User: The target is a Pseudomonadota phage tail assembly chaperone (E, or 41 or 14): MADEAETTSNPKIRTVPLDTPIIRGETKIESIQLRKPGGGELRGISLVQLGQLQADALHTLIPRISIPPLTKPEAMALEADDLLACGIEIGDFLLQNRRRTAAPEQ

The starting nanobody is: QVQLQESGGGLVQAGGSLRLSCAASGSFFRIIAMGWYRQAPGKQRELVAAITNYGVTIYANSVKGRFTISRDNAANTVYLQMNSLKPEDTAVYYCNVYDRVTDDYLEQYWGQGTQVTVSS

Co-folded model of the target and the binder:
């Protein structure tokens, strides 16, 4: 293995299979993808609340980064197990940011 | 691959206490989070409490102050201490775990459920 302990990964998209699909008329969304949020997408959201998996923070962020884009009501309607899955993936994105932005030698 | 063994359910009078346990065994990589959900007849399944492997806890508003979630990471076991039980807490309680299989893949596993019945 090369010494790229910090991953050499490209920007990541995480797929979250939904235990409870989202219904849009005749369309059934059985999974969503979450993009790594940029700084603008985090505006107005407490990173502490995101790391603590607080529903208000997750409901605010998910519409901004989901594919397909969920509406705020759809994000708020996610079943709790699916919301937690999203929160875990969002937390991983934030951890990746810290790994890349941490002082390289500090 | 991951097997969940729930225990501790039963019949209890209102005001009483129960302690649920759920042990994860089998083949898993890294269990990030464990939790308890419940479903009463005719109702949707709801989160009761969850805990991550780094100590973040989440509680439903209806159980805050009465229920306490904890985990034993060495035993891969999650516990739910349920105090001051009410008839409205009557439900089947399900254990759920999130296993980080790869950096990009998180797998959920569910237990078979244990009945909690709170009599008035």
């Amino acid at each position: 293995m090369a010494d790229e302990a910090e991953t050499t990964s490209n920007p990541k998209i995480r797929t979250v299979p939904l235990d409870t699909p989202i219904i849009r008329g005749e369309t059934k969304i059985e999974s969503i993808q979450l993009r790594k949020p940029g700084g603008g997408e985090l505006r107005g959201i407490s990173l502490v609340q995101l790391g603590q998996l607080q529903a208000d923070a997750l409901h605010t962020l998910i519409p901004r980064i989901s594919i397909p884009p969920l509406t705020k009501p759809e994000a708020m309607a996610l079943e709790a197990d699916d919301l937690l899955a999203c929160g875990i993936e969002i937390g991983d994105f934030l951890l990746q940011n810290r790994r890349r932005t941490a002082a390289p030698e500090q | 691959q991951v097997q969940l063994q729930e225990s501790g359910g039963g019949l209890v009078q209102a005001g009483g206490s129960l302690r649920l346990s759920c042990a994860a065994s089998g083949s898993f990589f890294r269990i990030i989070a464990m939790g308890w959900y419940r479903q009463a007849p005719g109702k949707q399944r709801e989160l009761v409490a969850a805990i991550t492997n780094y100590g973040v806890t989440i509680y439903a508003n209806s159980v805050k102050g009465r229920f306490t979630i904890s985990r034993d990471n060495a035993a891969n076991t999650v516990y739910l201490q349920m105090n001051s039980l009410k008839p409205e807490d009557t439900a089947v309680y399900y254990c759920n775990v999130y296993d980080r299989v790869t950096d990009d893949y998180l797998e959920q596993y569910w237990g078979q459920g244990t009945q909690v019945t709170v009599s008035s």

Where do they meet?

Expert: All structures and outcomes here are computed, and none has been measured. Numbering is sequential along each chain, without an antibody scheme.

The binder's Ile32, Tyr37, Tyr98, Leu106 and Trp110 cover a helical target surface comprising Ala80, Asp81, Leu84, Ala85 and Ile88. CDR2 rests on target Gln52 and Leu53. In CDR3, Arg100 forms salt bridges with target Glu89 and Asp92, despite lying near the target's like-charged Arg14.

User: Would you expect D103P/D104T to loosen the binder's hold?

Expert: No, the predicted hold tightens. Binder Asp103 made a backbone hydrogen bond to target Arg14, which Pro103 only grazes. Thr104 keeps its predecessor's packing on that arginine, adds target Pro11 and bonds backbone to backbone with target Thr15, which binder Tyr105 now touches too. Pairing with this strand may explain the gain. This variant becomes the reference, the design that subsequent swaps build on.

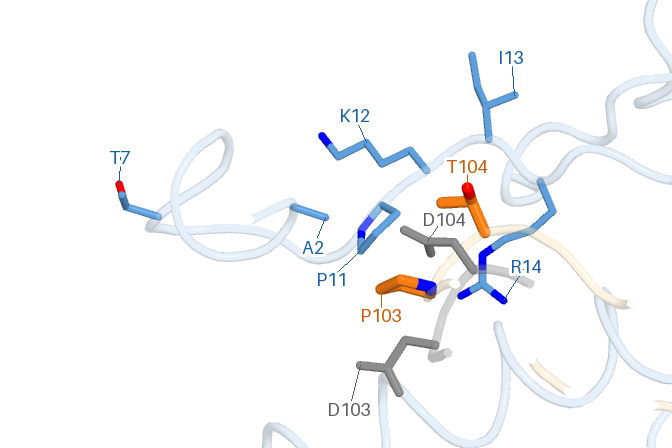
D103P/D104T near target Pro11 and Arg14, with old side chains gray, new ones orange and target residues blue. These views use one predicted model apiece and draw its polar contacts as dashes; some don't hold up in repeat predictions, and the text doesn't count them.

User: After I58M/Q108H, does the binder attach better?

Expert: No, it is predicted to attach far less well. Met58 keeps the contact with target Leu53 and adds Leu84. However, binder Gln108 hydrogen-bonded to target Asp81, whereas histidine merely brushes target Asp19. That loss may outweigh the extra packing.

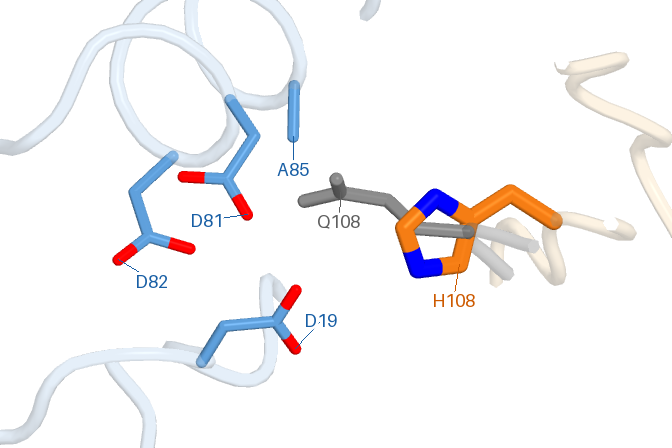
Q108H near target Asp19 and Asp81.

User: Would A33Y/I58M be a step backward?

Expert: Yes, predicted binding worsens sharply, with no reliable pose. In the reference, Ala33 sits against target Ile88 and Ile58 against target Leu53. Tyrosine may be too bulky, though methionine could also be responsible.

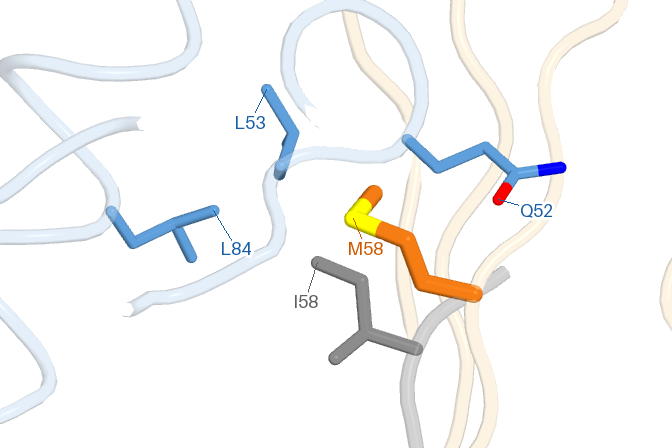
I58M near target Leu53 and Leu84.

User: Suppose Y98S/R100T/Y105L were present. Would the binder be poorer?

Expert: Yes, far poorer in the prediction, and its placement is uncertain. Binder Tyr98 had bonded to the backbone of target Asp81 and covered Leu84, Ala85 and Ile88, while binder Tyr105 lay on target Thr15 and Pro17. Serine probably cannot fill the first ring's space, and neutral Thr100 cannot form arginine's salt bridges.

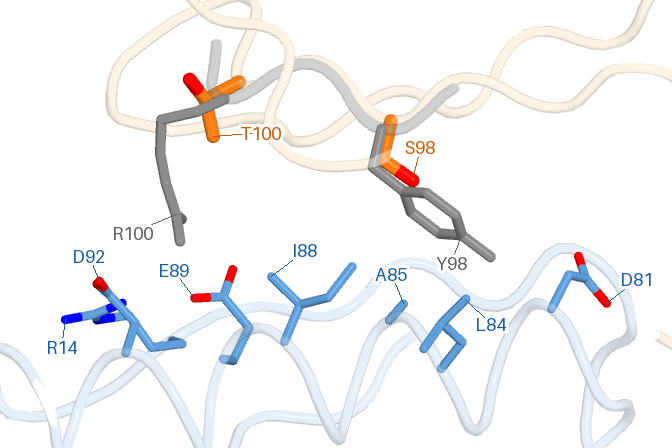
Y98S/R100T laid onto the reference pose, near target Leu84, Glu89 and Asp92.

User: Is the Y98M/L106H version a better binder than the reference?

Expert: No, they are predicted to be on par, so the reference stays. Met98 retains target Ala85 and Ile88 but loses Leu84 and the Asp81 bond. Binder Leu106 packed against target Ile88 and Glu89; histidine touches target Val16 and hydrogen-bonds to Glu89. The pose shifts, breaking binder Gln108's hydrogen bond but pairing binder Arg30 with target Asp92, so gains may offset losses.

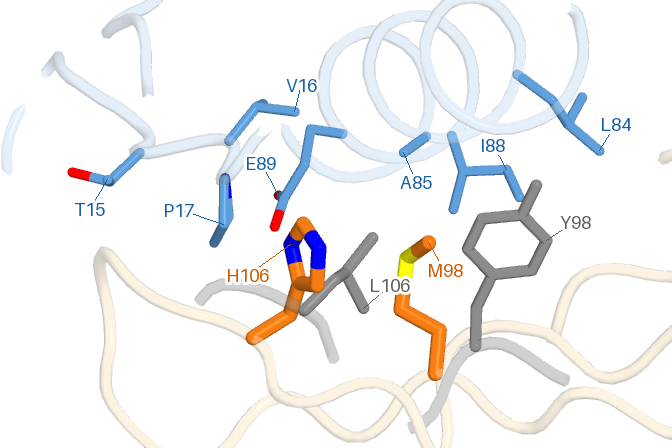
Y98M/L106H near target Val16, Ile88 and Glu89.

User: Would you expect I32F/R100K/L106F to loosen the hold?

Expert: Yes, the modelled hold loosens greatly, leaving no dependable pose. Binder Ile32 and Leu106 both met target Ile88, where two rings might crowd each other. Lys100 keeps the charge but lacks arginine's broad hydrogen-bonding tip.

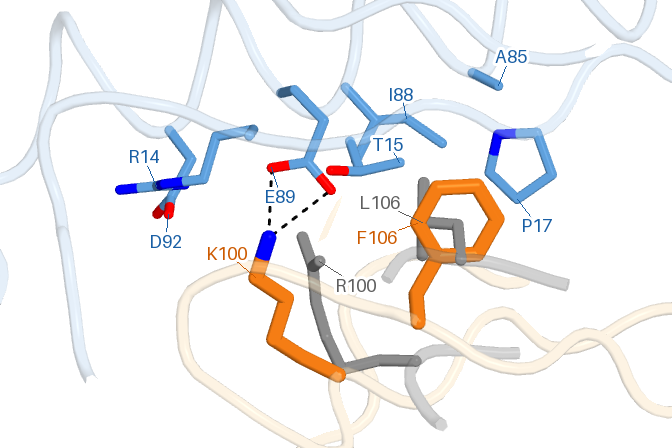
R100K/L106F near target Ile88, Glu89 and Asp92.

User: Does the binder attach better after Y54W/V56N/T104I?

Expert: No, computed attachment is much weaker. Trp54 extends tyrosine's contact with target Leu95 to Ile88 and Gly91, and both it and binder Asn56 bond to the backbone of target Gly51. Ile104 keeps the strand bond but trades target Pro11 and Arg14 for Thr8. The cost may come from losing binder Val56's packing on target Leu53 and binder Gln108's bond to target Asp81.

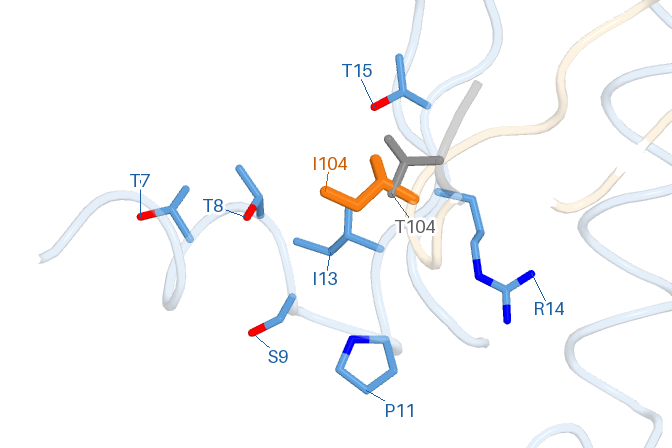
T104I near target Thr8, Pro11 and Thr15.

User: Would T104D/L106P be a step backward?

Expert: Yes, a large predicted one. Asp104 keeps the strand bond but loses target Pro11, and position 106 leaves target Ile88 and Glu89 for Pro17. Binder Tyr98 also gives up target Asp81 and Leu84 for Glu89, suggesting a disturbed fit on the helix.

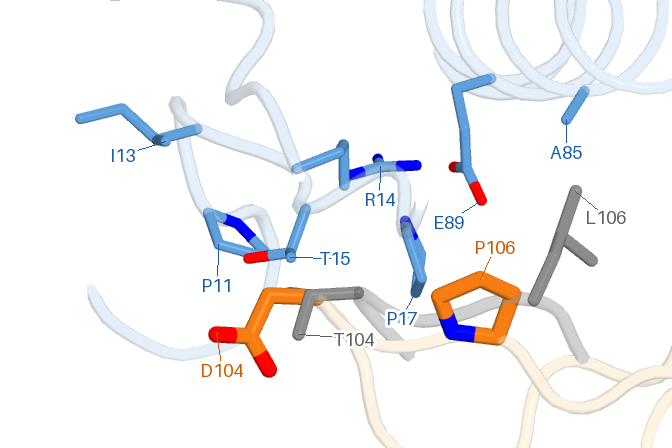
T104D/L106P near target Arg14, Thr15 and Pro17.

User: Suppose the swaps were P103D/Q108E. Would the binder be poorer?

Expert: Yes, it is expected to be much poorer, with no trustworthy pose. Binder Pro103 made little contact, but Gln108 bonded to target Asp81. Glutamate would put a negative charge beside that acid, plausibly repelling it.

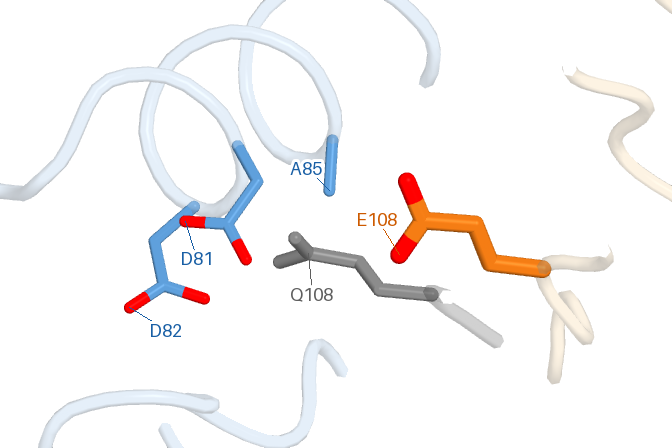
Q108E near target Asp81 and Asp82.

User: Is the R100K/P103L/T104P variant better than the reference?

Expert: No, it is a far poorer predicted binder, and its pose is unresolved. Pro104 lacks a backbone amide hydrogen and could disrupt threonine's pairing with target Thr15, while Lys100 may reproduce the salt bridges poorly.

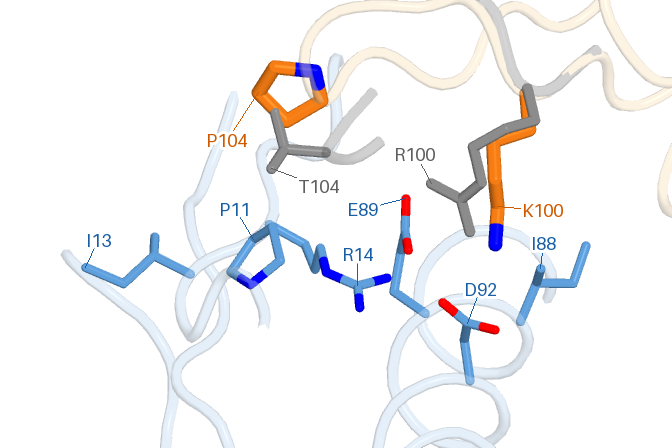
R100K/T104P laid onto the reference pose, near target Arg14, Glu89 and Asp92.

User: Would you expect V56I/Y98I/Q108E to loosen the hold?

Expert: Yes, the predicted hold is far looser, and the new contacts are uncertain. Ile98 lacks the hydroxyl for bonding to target Asp81, and Glu108 again risks repulsion there. Ile56's effect beside target Leu53 cannot be separated out.

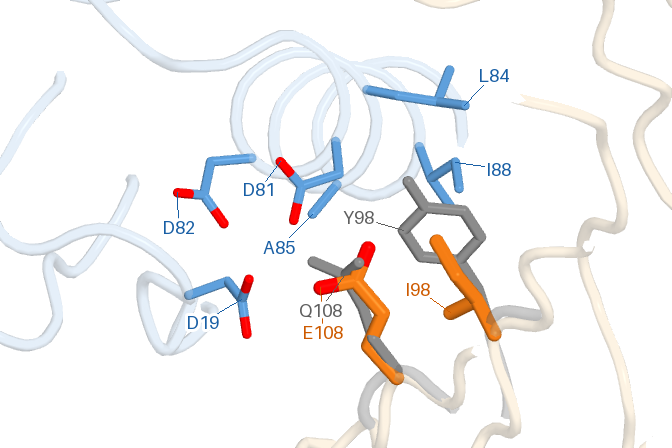
Y98I/Q108E laid onto the reference pose, near target Asp81 and Leu84.

User: After I58L/Y98G/R100I/L106Y, does it attach better?

Expert: No, modelled attachment is far worse, without a credible pose. Removing binder Tyr98's ring and Arg100's charge probably strips away both helix packing and salt bridges, obscuring what the other swaps do.

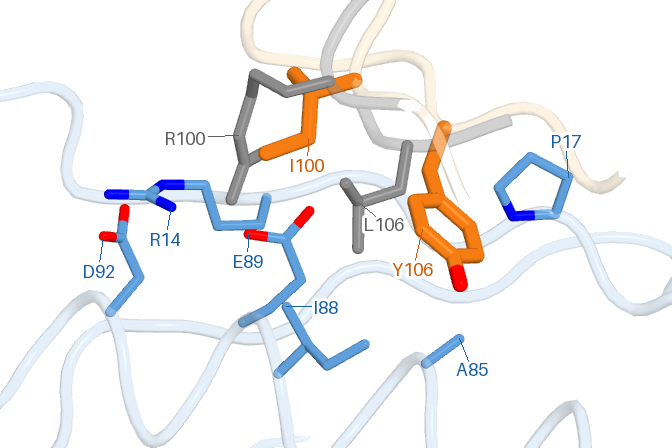
R100I/L106Y laid onto the reference pose, near target Ile88, Glu89 and Asp92.

User: Would I58V/T104I/L106I be a step backward?

Expert: No, it is a predicted step forward and becomes the reference. The smaller Val58 still reaches target Leu53. Ile104 keeps target Pro11 and the Thr15 bond, but loses Arg14. Position 106 keeps target Ile88 and exchanges Glu89 for Ala85, perhaps a better nonpolar match, although no swap is tested alone.

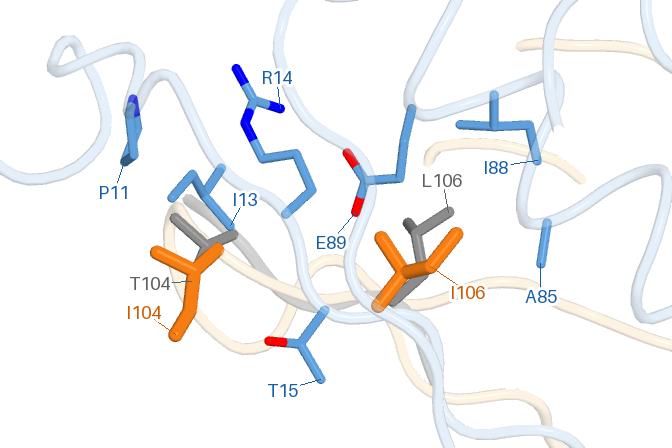
T104I/L106I near target Pro11, Ala85 and Ile88.

User: Suppose F28P/V56F/I104T/I106N were present. Would the binder be poorer?

Expert: Yes, far poorer by prediction, with no settled placement. Polar Asn106 may suit target Ala85 and Ile88 less well than isoleucine, and Phe56 may crowd target Gln52 and Leu53. Binder Phe28 had no consistent contact, but proline could reshape CDR1.

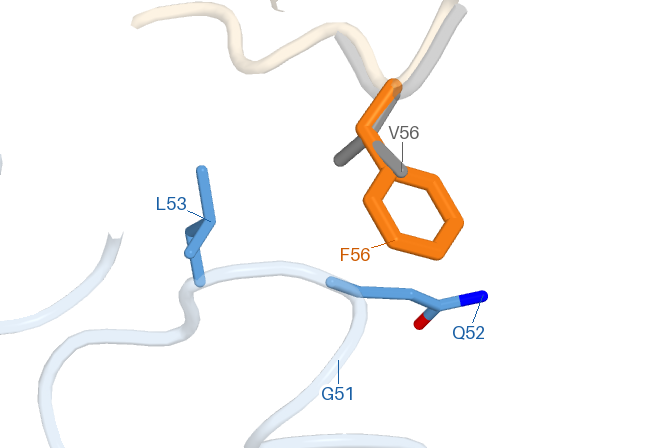
V56F laid onto the reference pose, near target Gln52 and Leu53.

User: Is the A33S/Y98N/R100N/I106L variant better than the reference?

Expert: No, its computed binding is much weaker and its pose unreliable. Ser33 and Asn98 introduce polar groups where the binder covered target Ile88, and Asn100 cannot form the salt bridge to target Glu89. These seem likelier causes than Leu106, which earlier references carry.

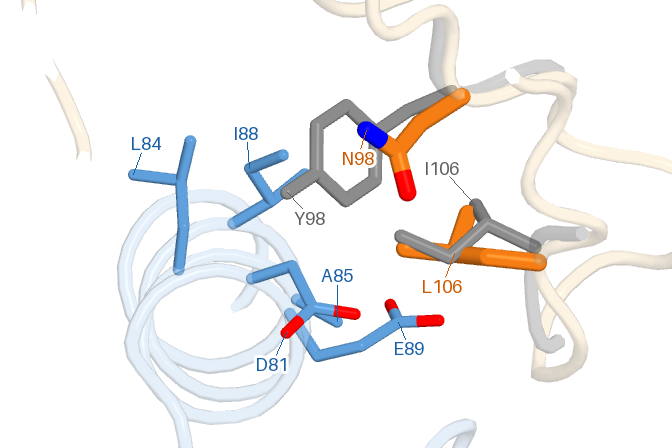
Y98N/I106L laid onto the reference pose, near target Ala85 and Ile88.

User: Would you expect I32M/T57I/I104T/E107V to loosen the hold?

Expert: No, the predicted hold tightens, making this the reference. Met32 keeps target Ile88 and adds Asp92, with which binder Arg100 regains its salt bridge. Thr104 preserves isoleucine's contacts. Neither Ile57 nor Val107 touches the target consistently, so contacts do not explain any contribution from them.

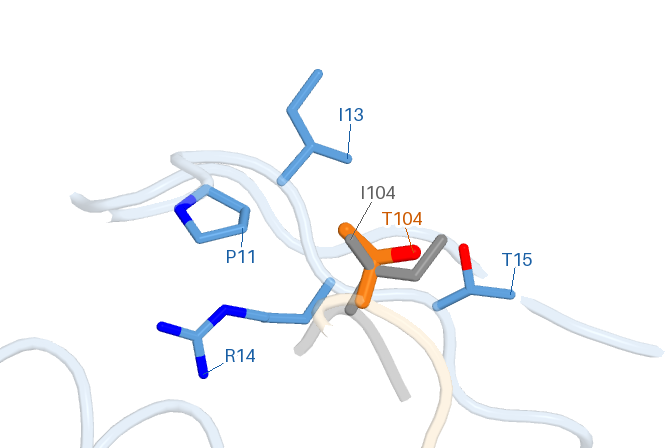
I104T near target Pro11 and Thr15.

User: Which design is best overall?

Expert: This last variant, predicted to bind far better than the start, carries I32M/T57I/I58V/D103P/D104T/L106I/E107V: QVQLQESGGGLVQAGGSLRLSCAASGSFFRIMAMGWYRQAPGKQRELVAAITNYGVIVYANSVKGRFTISRDNAANTVYLQMNSLKPEDTAVYYCNVYDRVTPTYIVQYWGQGTQVTVSS

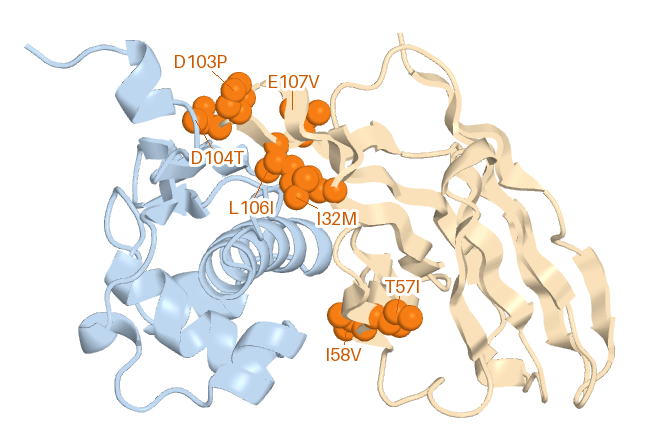
The final complex, with the target pale blue, the binder pale orange and side chains that differ from the start as orange spheres.

User: What does this target want from a binder?

Expert: The predictions favor nonpolar cover around target Ile88, supplied by binder Met32, Ala33, Tyr98 and Ile106, and compact valines at binder positions 56 and 58 against target Leu53. They favor binder Arg100 opposite target Glu89 and Asp92, and neutral Gln108 bonding to target Asp81 and Asp82. CDR3 does best pairing its backbone with target Thr15, with threonine or isoleucine at binder position 104.

Since the swaps come in groups, individual blame remains an inference. Still, the predictions caution against replacing binder Val56, Arg100 or Gln108, putting a small residue at 98, or placing proline, asparagine or a large aromatic ring at 106.